# Mutating an antibody Fv against a VRR-NUC domain-containing protein

The target is a VRR-NUC domain-containing protein from Staphylococcaceae.

Target sequence: MRENKIEQHLKNEIEKMNGMCLKFTSSIRGVPDRIILLPENRIYFVELKNEKGRLSKTQKYVHKQFKKLGVHVYVPYSKSEVDKFIDEVCKNGN

Starting Fv, numbered sequentially along each chain: VH: QVQLVQSGAEVKKPGASVKVSCKAFGYTFTYYYIHWVRQAPGQGLEWVGWINVYLDKTRYAQKFQGRVTMTRDTSISTAYMELSRLRSDDTAVYYCARPKNTPGFSLGSWGQGTMVTVSS VL: DIQMTQSPSSVSASVGDRVTIACQASQYISYRLNWYQQRPGKAPQLLIYKASSLQSGVPSRFSGSGSGTDFTLTINSLQPEDFATYYCQQDESTVLTFGGGTKLEIK

The two are predicted to dock like this:
Amino acid sequence: MRENKIEQHLKNEIEKMNGMCLKFTSSIRGVPDRIILLPENRIYFVELKNEKGRLSKTQKYVHKQFKKLGVHVYVPYSKSEVDKFIDEVCKNGN
Amino acid sequence: QVQLVQSGAEVKKPGASVKVSCKAFGYTFTYYYIHWVRQAPGQGLEWVGWINVYLDKTRYAQKFQGRVTMTRDTSISTAYMELSRLRSDDTAVYYCARPKNTPGFSLGSWGQGTMVTVSS
Amino acid sequence: DIQMTQSPSSVSASVGDRVTIACQASQYISYRLNWYQQRPGKAPQLLIYKASSLQSGVPSRFSGSGSGTDFTLTINSLQPEDFATYYCQQDESTVLTFGGGTKLEIK
Repeated sequence: MRENKIEQHLKNEIEKMNGMCLKFTSSIRGVPDRIILLPENRIYFVELKNEKGRLSKTQKYVHKQFKKLGVHVYVPYSKSEVDKFIDEVCKNGN
Repeated sequence: QVQLVQSGAEVKKPGASVKVSCKAFGYTFTYYYIHWVRQAPGQGLEWVGWINVYLDKTRYAQKFQGRVTMTRDTSISTAYMELSRLRSDDTAVYYCARPKNTPGFSLGSWGQGTMVTVSS
Repeated sequence: DIQMTQSPSSVSASVGDRVTIACQASQYISYRLNWYQQRPGKAPQLLIYKASSLQSGVPSRFSGSGSGTDFTLTINSLQPEDFATYYCQQDESTVLTFGGGTKLEIK
């Protein structure tokens, strides 16, 4: 599956949850490409890859810096892994 | 607990418009989409569209594009569906429905339905 | 749009029978398939979501299976209250579509 189709799938599923899936950009290279906002103050960072994608050295470094601040970056490589992220991480808490 | 209560039956002539209401109880209205689904007599279920209540964003099935408008009033927890330029084949029961609190659009709560009859 | 094809359109069965109802999607929808029951004159009620998860309050004689494009609703040991129409519905897309329905009638 092409990465742009995986990205649209993520956006659609987040919007079904009354959330926002926004492109995330920074002057710092290697930041996650998506920020996800969900009701009740839930925020996630996602780096989307297709099945053949890899994290660059710069991305690995930046994700590690996020983790030092307690911020996990999710890296799904397929539609199936996006579904797993949605179902297991993005659950409504109520 | 969750309850969706719809407005009463309507009889309309071809060319008119109808506006059906759906009042929500027992949950935070802005946290969930409202879907509209219709069913002509003796026929199956047909999805009309949804509204994202928080963002006031809509999506309609292609056959209704240009004739349907979905709105809401968050101050009274009420969603609306308006269908214009009515035809006899718009005669149906119109349901509002809310998704479950799980990811996706599994429609876990339904209104009682509103019969709309279009006859000359 | 993703088309959902149900079969059969109707089935006659007796109390105690096992009934299966099929639903096929025109494209891959993974597990994004829901089943509804509609009794005459009533609103539809959700039975099964995500292909195989039972909605709260639904008897265990109902089960769903399948993934991808081919899905099945199974009712074991049919009861009088199960004579109704059953619909599948996909939510893989942001545009929802329903199957045409399967009417389950008493023989």

All structures and outcomes described here are computed predictions rather than laboratory measurements.

1. VH G104W puts tryptophan in place of a CDR-H3 glycine that grazes target E13 and K16. The mutation is predicted to destabilize the complex, and the starting Fv remains the parent, the design on which the next variant is built. The variant cannot be placed reliably on the target, so its contacts are unknown. There may be too little room for an indole ring, or the loop may need glycine's flexibility.

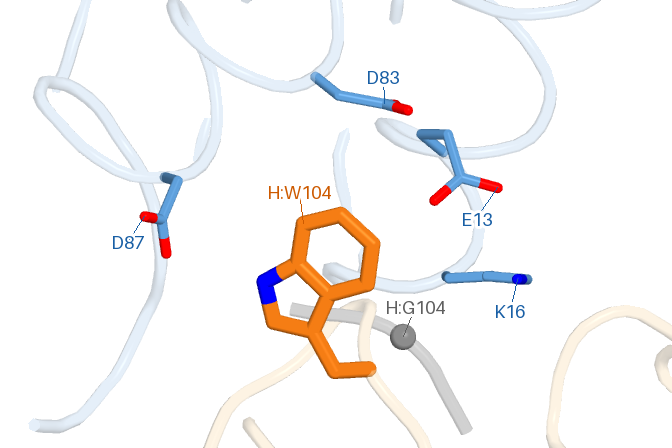
VH G104W with target E13, K16, D83 and D87, showing the old side chain in gray, the new one in orange and target residues in blue. Dashes in these pictures mark polar contacts in a single prediction; the description keeps to bonds found in a majority of the models.

2. VH Y54L replaces a CDR-H2 tyrosine that has no consistent contact with the target. Predicted affinity increases, and this variant becomes the parent. The leucine only brushes target N18, which hardly explains the gain, although a smaller side chain may fit more easily at the edge of the site.

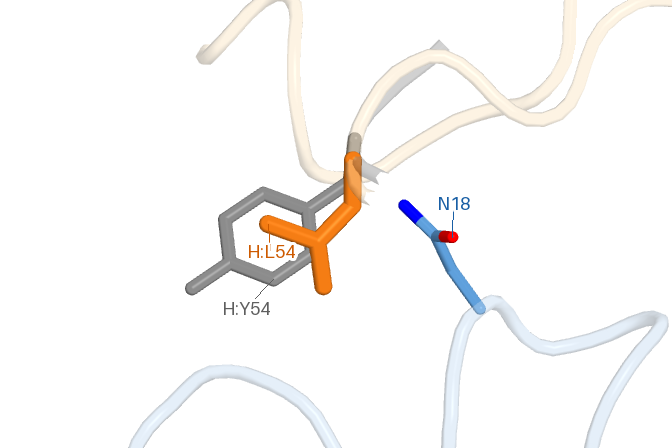
VH Y54L beside target N18.

3. VH F105D swaps a CDR-H3 phenylalanine that rests against target K16 for aspartate. Predicted affinity decreases sharply, and the parent is kept. No dependable binding geometry emerges. A carboxylate might seem a natural partner for lysine, but lysine also has a long hydrocarbon stem, and covering it with a ring probably matters more here than matching its charge.

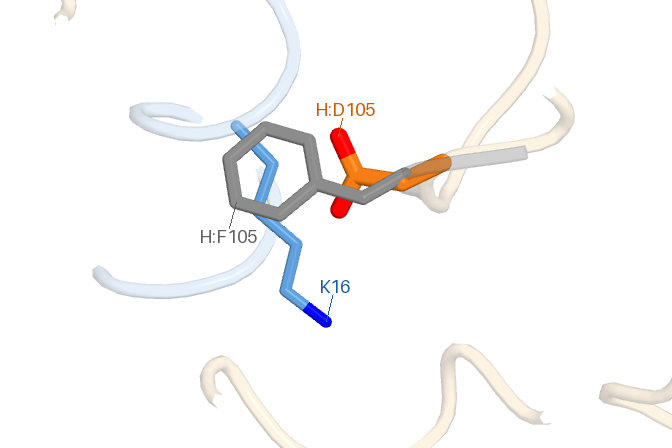
VH F105D beside target K16.

4. VH F105Q exchanges the same ring on target K16 for a neutral amide. This is predicted to destabilize the complex severely, so VH F105 stays. The variant's position on the target is again uncertain. Since charged and neutral polar replacements both fare badly, the likely cause is the loss of a large hydrophobic surface.

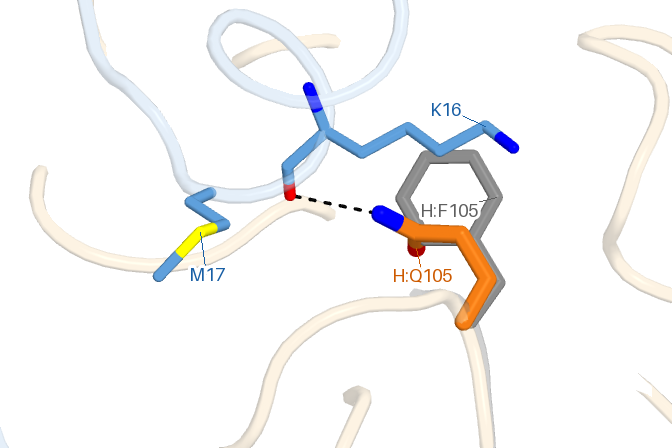
VH F105Q with target K16 and M17.

5. VL T94V turns a hydroxyl into a methyl group on a CDR-L3 residue that lies against target N12. Predicted affinity is essentially unchanged, and the mutation is not carried forward. Valine meets target N12 as threonine does, suggesting that their shared branched shape is enough for this contact.

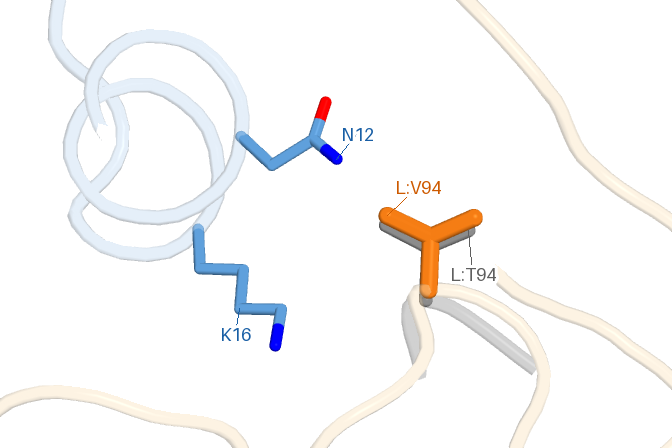
VL T94V with target N12 and K16.

6. VL R32Y alters a CDR-L1 arginine that leans on target E13, forms salt bridges with target E13 and D83, and sits near the positive charge of target K16. The complex is predicted to be about as stable as before, and the parent stands. Tyrosine hydrogen-bonds to target H9 and D83 and packs against that histidine, while VL E92 loses a backbone hydrogen bond to target K16. The new contacts and the relief of charge repulsion may roughly offset the losses.

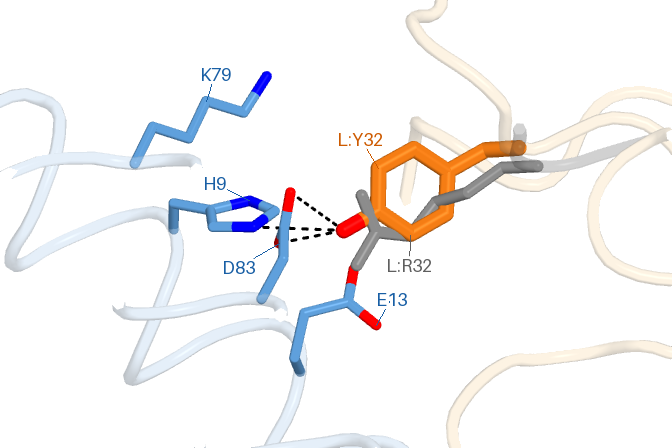
VL R32Y with target H9, E13, K79 and D83.

7. VH Y31H changes a CDR-H1 tyrosine that packs against target P39 and E40 and hydrogen-bonds through its backbone to target N18. Predicted affinity holds about level, so tyrosine is retained. Histidine preserves the backbone bond and the contact with target P39 but no longer covers E40, which therefore seems to contribute little.

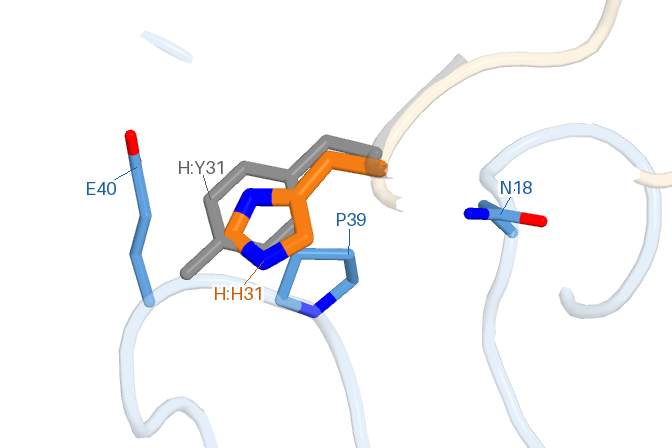
VH Y31H with target N18, P39 and E40.

8. VL R32N substitutes a short, neutral amide for the arginine that pairs with target E13 and D83. Predicted affinity decreases steeply, and the variant is set aside. Its modelled placement is too uncertain to reveal contacts. Asparagine plausibly gives up the salt bridges without having the reach that lets tyrosine compensate.

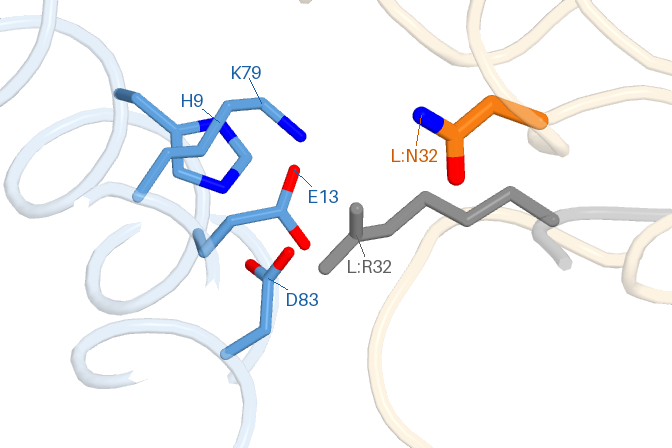
VL R32N with target H9, E13, K79 and D83.

9. VL R32K replaces that arginine, salt-bridged to target E13 and D83, with another long, positive side chain. The mutation is predicted to stabilize the complex and joins VH Y54L in the parent. Lysine keeps both salt bridges and adds a hydrogen bond to target H9. Its compact ammonium group may fit among these partners better than arginine's broad guanidinium does.

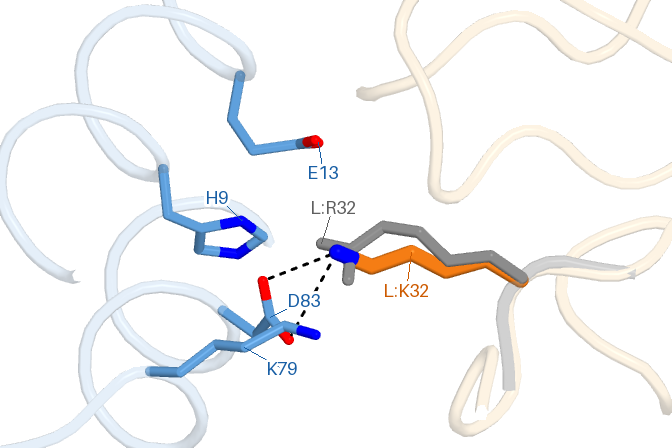
VL R32K with target H9, E13, K79 and D83.

10. VH Y33H changes a CDR-H1 tyrosine that hydrogen-bonds to the backbone of target E15 and lies across target E15, K16 and N18. Predicted affinity increases greatly, making this the new parent. Histidine keeps the backbone bond and the packing against target E15 and N18, and adds hydrogen bonds to both side chains. Nearby, VH W50 and K57 now pack against target E15, and VH N52 switches its hydrogen bond from target N18 to E15. Target K16 loses the ring contact and a bond from the VL S93 backbone. The smaller ring, with its two nitrogens, appears to allow a closer polar network around target E15 that outweighs these losses.

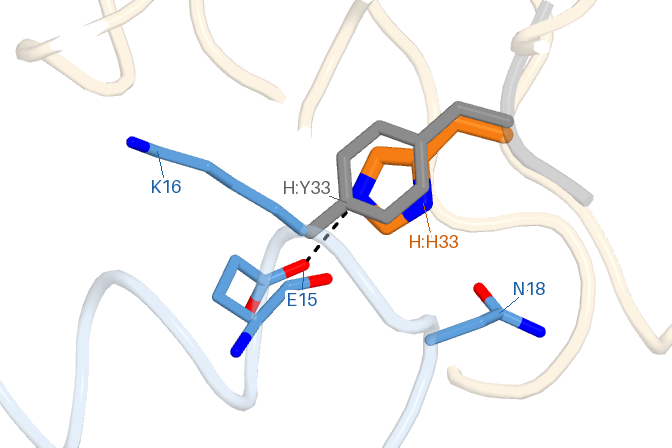
VH Y33H with target E15, K16 and N18.

11. VL K32H puts histidine in place of the lysine that links target H9, E13 and D83. It is predicted to destabilize the complex, and lysine stays. Histidine makes only a hydrogen bond to target D83. Shorter and mostly uncharged, it probably cannot make up for the salt bridges, even though a like-charge approach between VL E92 and target E13 also disappears.

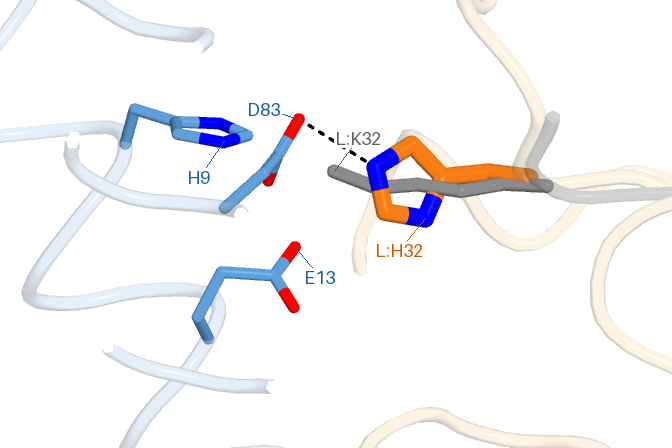
VL K32H with target H9, E13 and D83.

12. VH N52L replaces the CDR-H2 asparagine that now hydrogen-bonds to target E15 with a nonpolar residue of similar size. Predicted affinity decreases, leaving the parent in place. Leucine sits against target E15 and N18. Meanwhile VH H33 gains contact with target K16 but loses its packing against E15 and its bonds to the E15 and N18 side chains. Packing seems a poor substitute for this polar network.

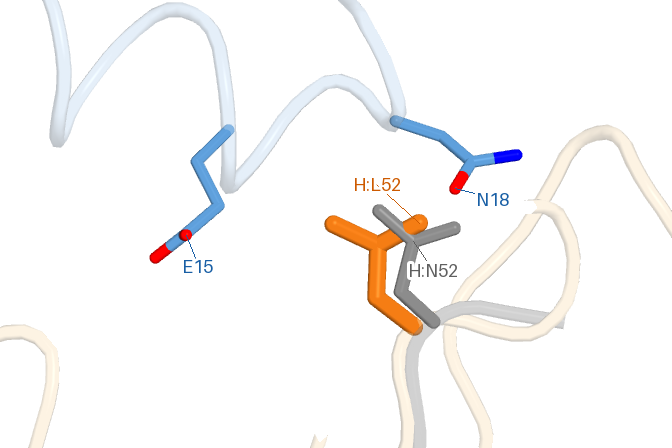
VH N52L with target E15 and N18.

13. VH V53I adds a carbon to a CDR-H2 valine in only glancing contact with target N18. There is no appreciable change in predicted affinity, and valine is kept. Isoleucine touches target N18 just as lightly, so its extra bulk apparently finds little to cover. A hydrogen bond from VH N101 to the backbone of target N94 is lost without evident net cost.

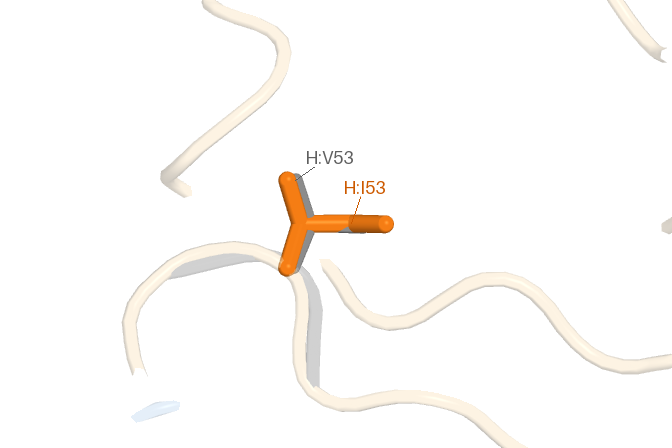
VH V53I, with no target residue near enough to be drawn.

14. VL Y31R changes a CDR-L1 tyrosine that rests on target D83 and D87 and hydrogen-bonds to the latter. The predicted stability of the complex is much the same, and the mutation is not adopted. Arginine forms no lasting contact with the target, so the contacts do not explain why it is tolerated. A diffuse attraction to the acidic patch might balance the loss of the ring.

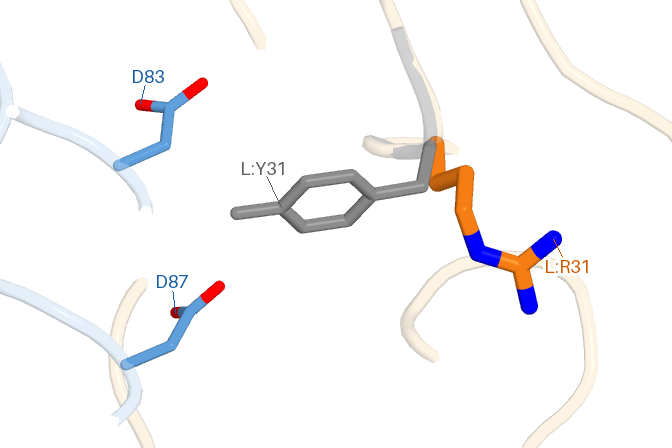
VL Y31R with target D83 and D87.

15. VH N52H introduces a polar ring where asparagine hydrogen-bonds to target E15. The mutation is predicted to destabilize the complex, so asparagine remains. The new histidine packs against and hydrogen-bonds to target N18, VH L55 meets target M20, and VH H33 meets target K16. As in the leucine variant, however, VH H33 loses its bonds to the side chains of target E15 and N18. This shared loss suggests that VH N52 matters partly because it lets VH H33 make those bonds.

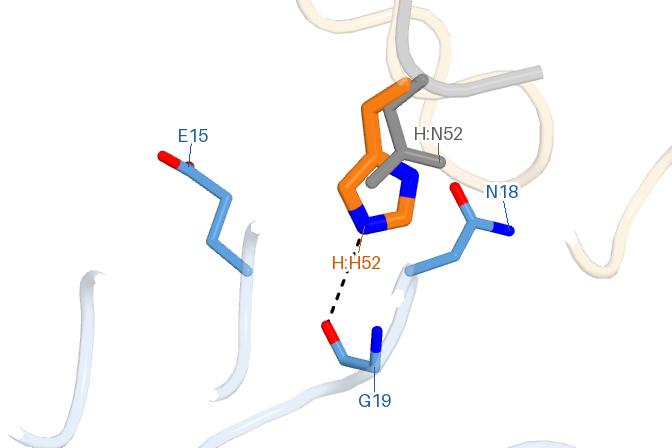
VH N52H with target E15, N18 and G19.

The best design overall is variant 10, which combines VH Y33H/Y54L with VL R32K. Its interface is modelled with confidence, and its predicted affinity is far higher than that of the starting Fv.

Final Fv: VH: QVQLVQSGAEVKKPGASVKVSCKAFGYTFTYYHIHWVRQAPGQGLEWVGWINVLLDKTRYAQKFQGRVTMTRDTSISTAYMELSRLRSDDTAVYYCARPKNTPGFSLGSWGQGTMVTVSS VL: DIQMTQSPSSVSASVGDRVTIACQASQYISYKLNWYQQRPGKAPQLLIYKASSLQSGVPSRFSGSGSGTDFTLTINSLQPEDFATYYCQQDESTVLTFGGGTKLEIK

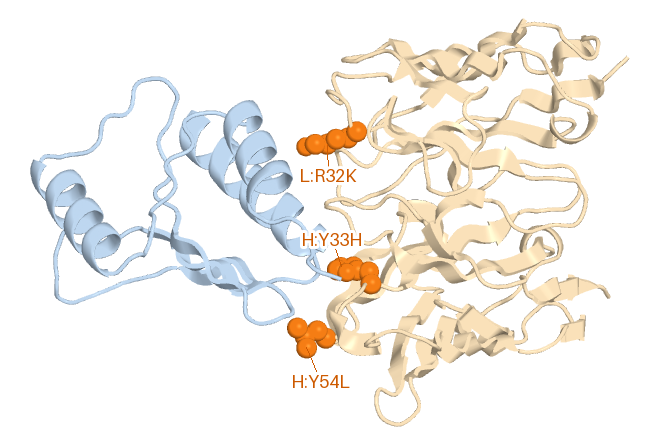
The whole final complex, with the target in pale blue, the Fv in pale orange and the side chains that differ from the start as orange spheres.

Against this target, the predictions favor compact hydrogen-bonding residues facing target E15 and N18. VH H33 and N52 fill that role, supported by packing from VH W50, a salt bridge from VH K57 and backbone bonds from VH T30 and Y31. At the edge of this patch, leucine is preferred to tyrosine at VH 54. Facing target H9, E13 and D83, they favor a side chain with reach at VL 32, with positively charged lysine the best of those tried. CDR-H3 supplies nonpolar packing, with VH F105 against target K16 and VH P103 against target M17, I86 and K91.

The predictions disfavor aspartate or glutamine at VH 105, a bulky tryptophan at VH 104, shorter and largely neutral residues at VL 32, and replacements at VH 52 that disturb VH H33. VH 31, VH 53, VL 31 and VL 94 each tolerate the one alternative tried, without a predicted gain.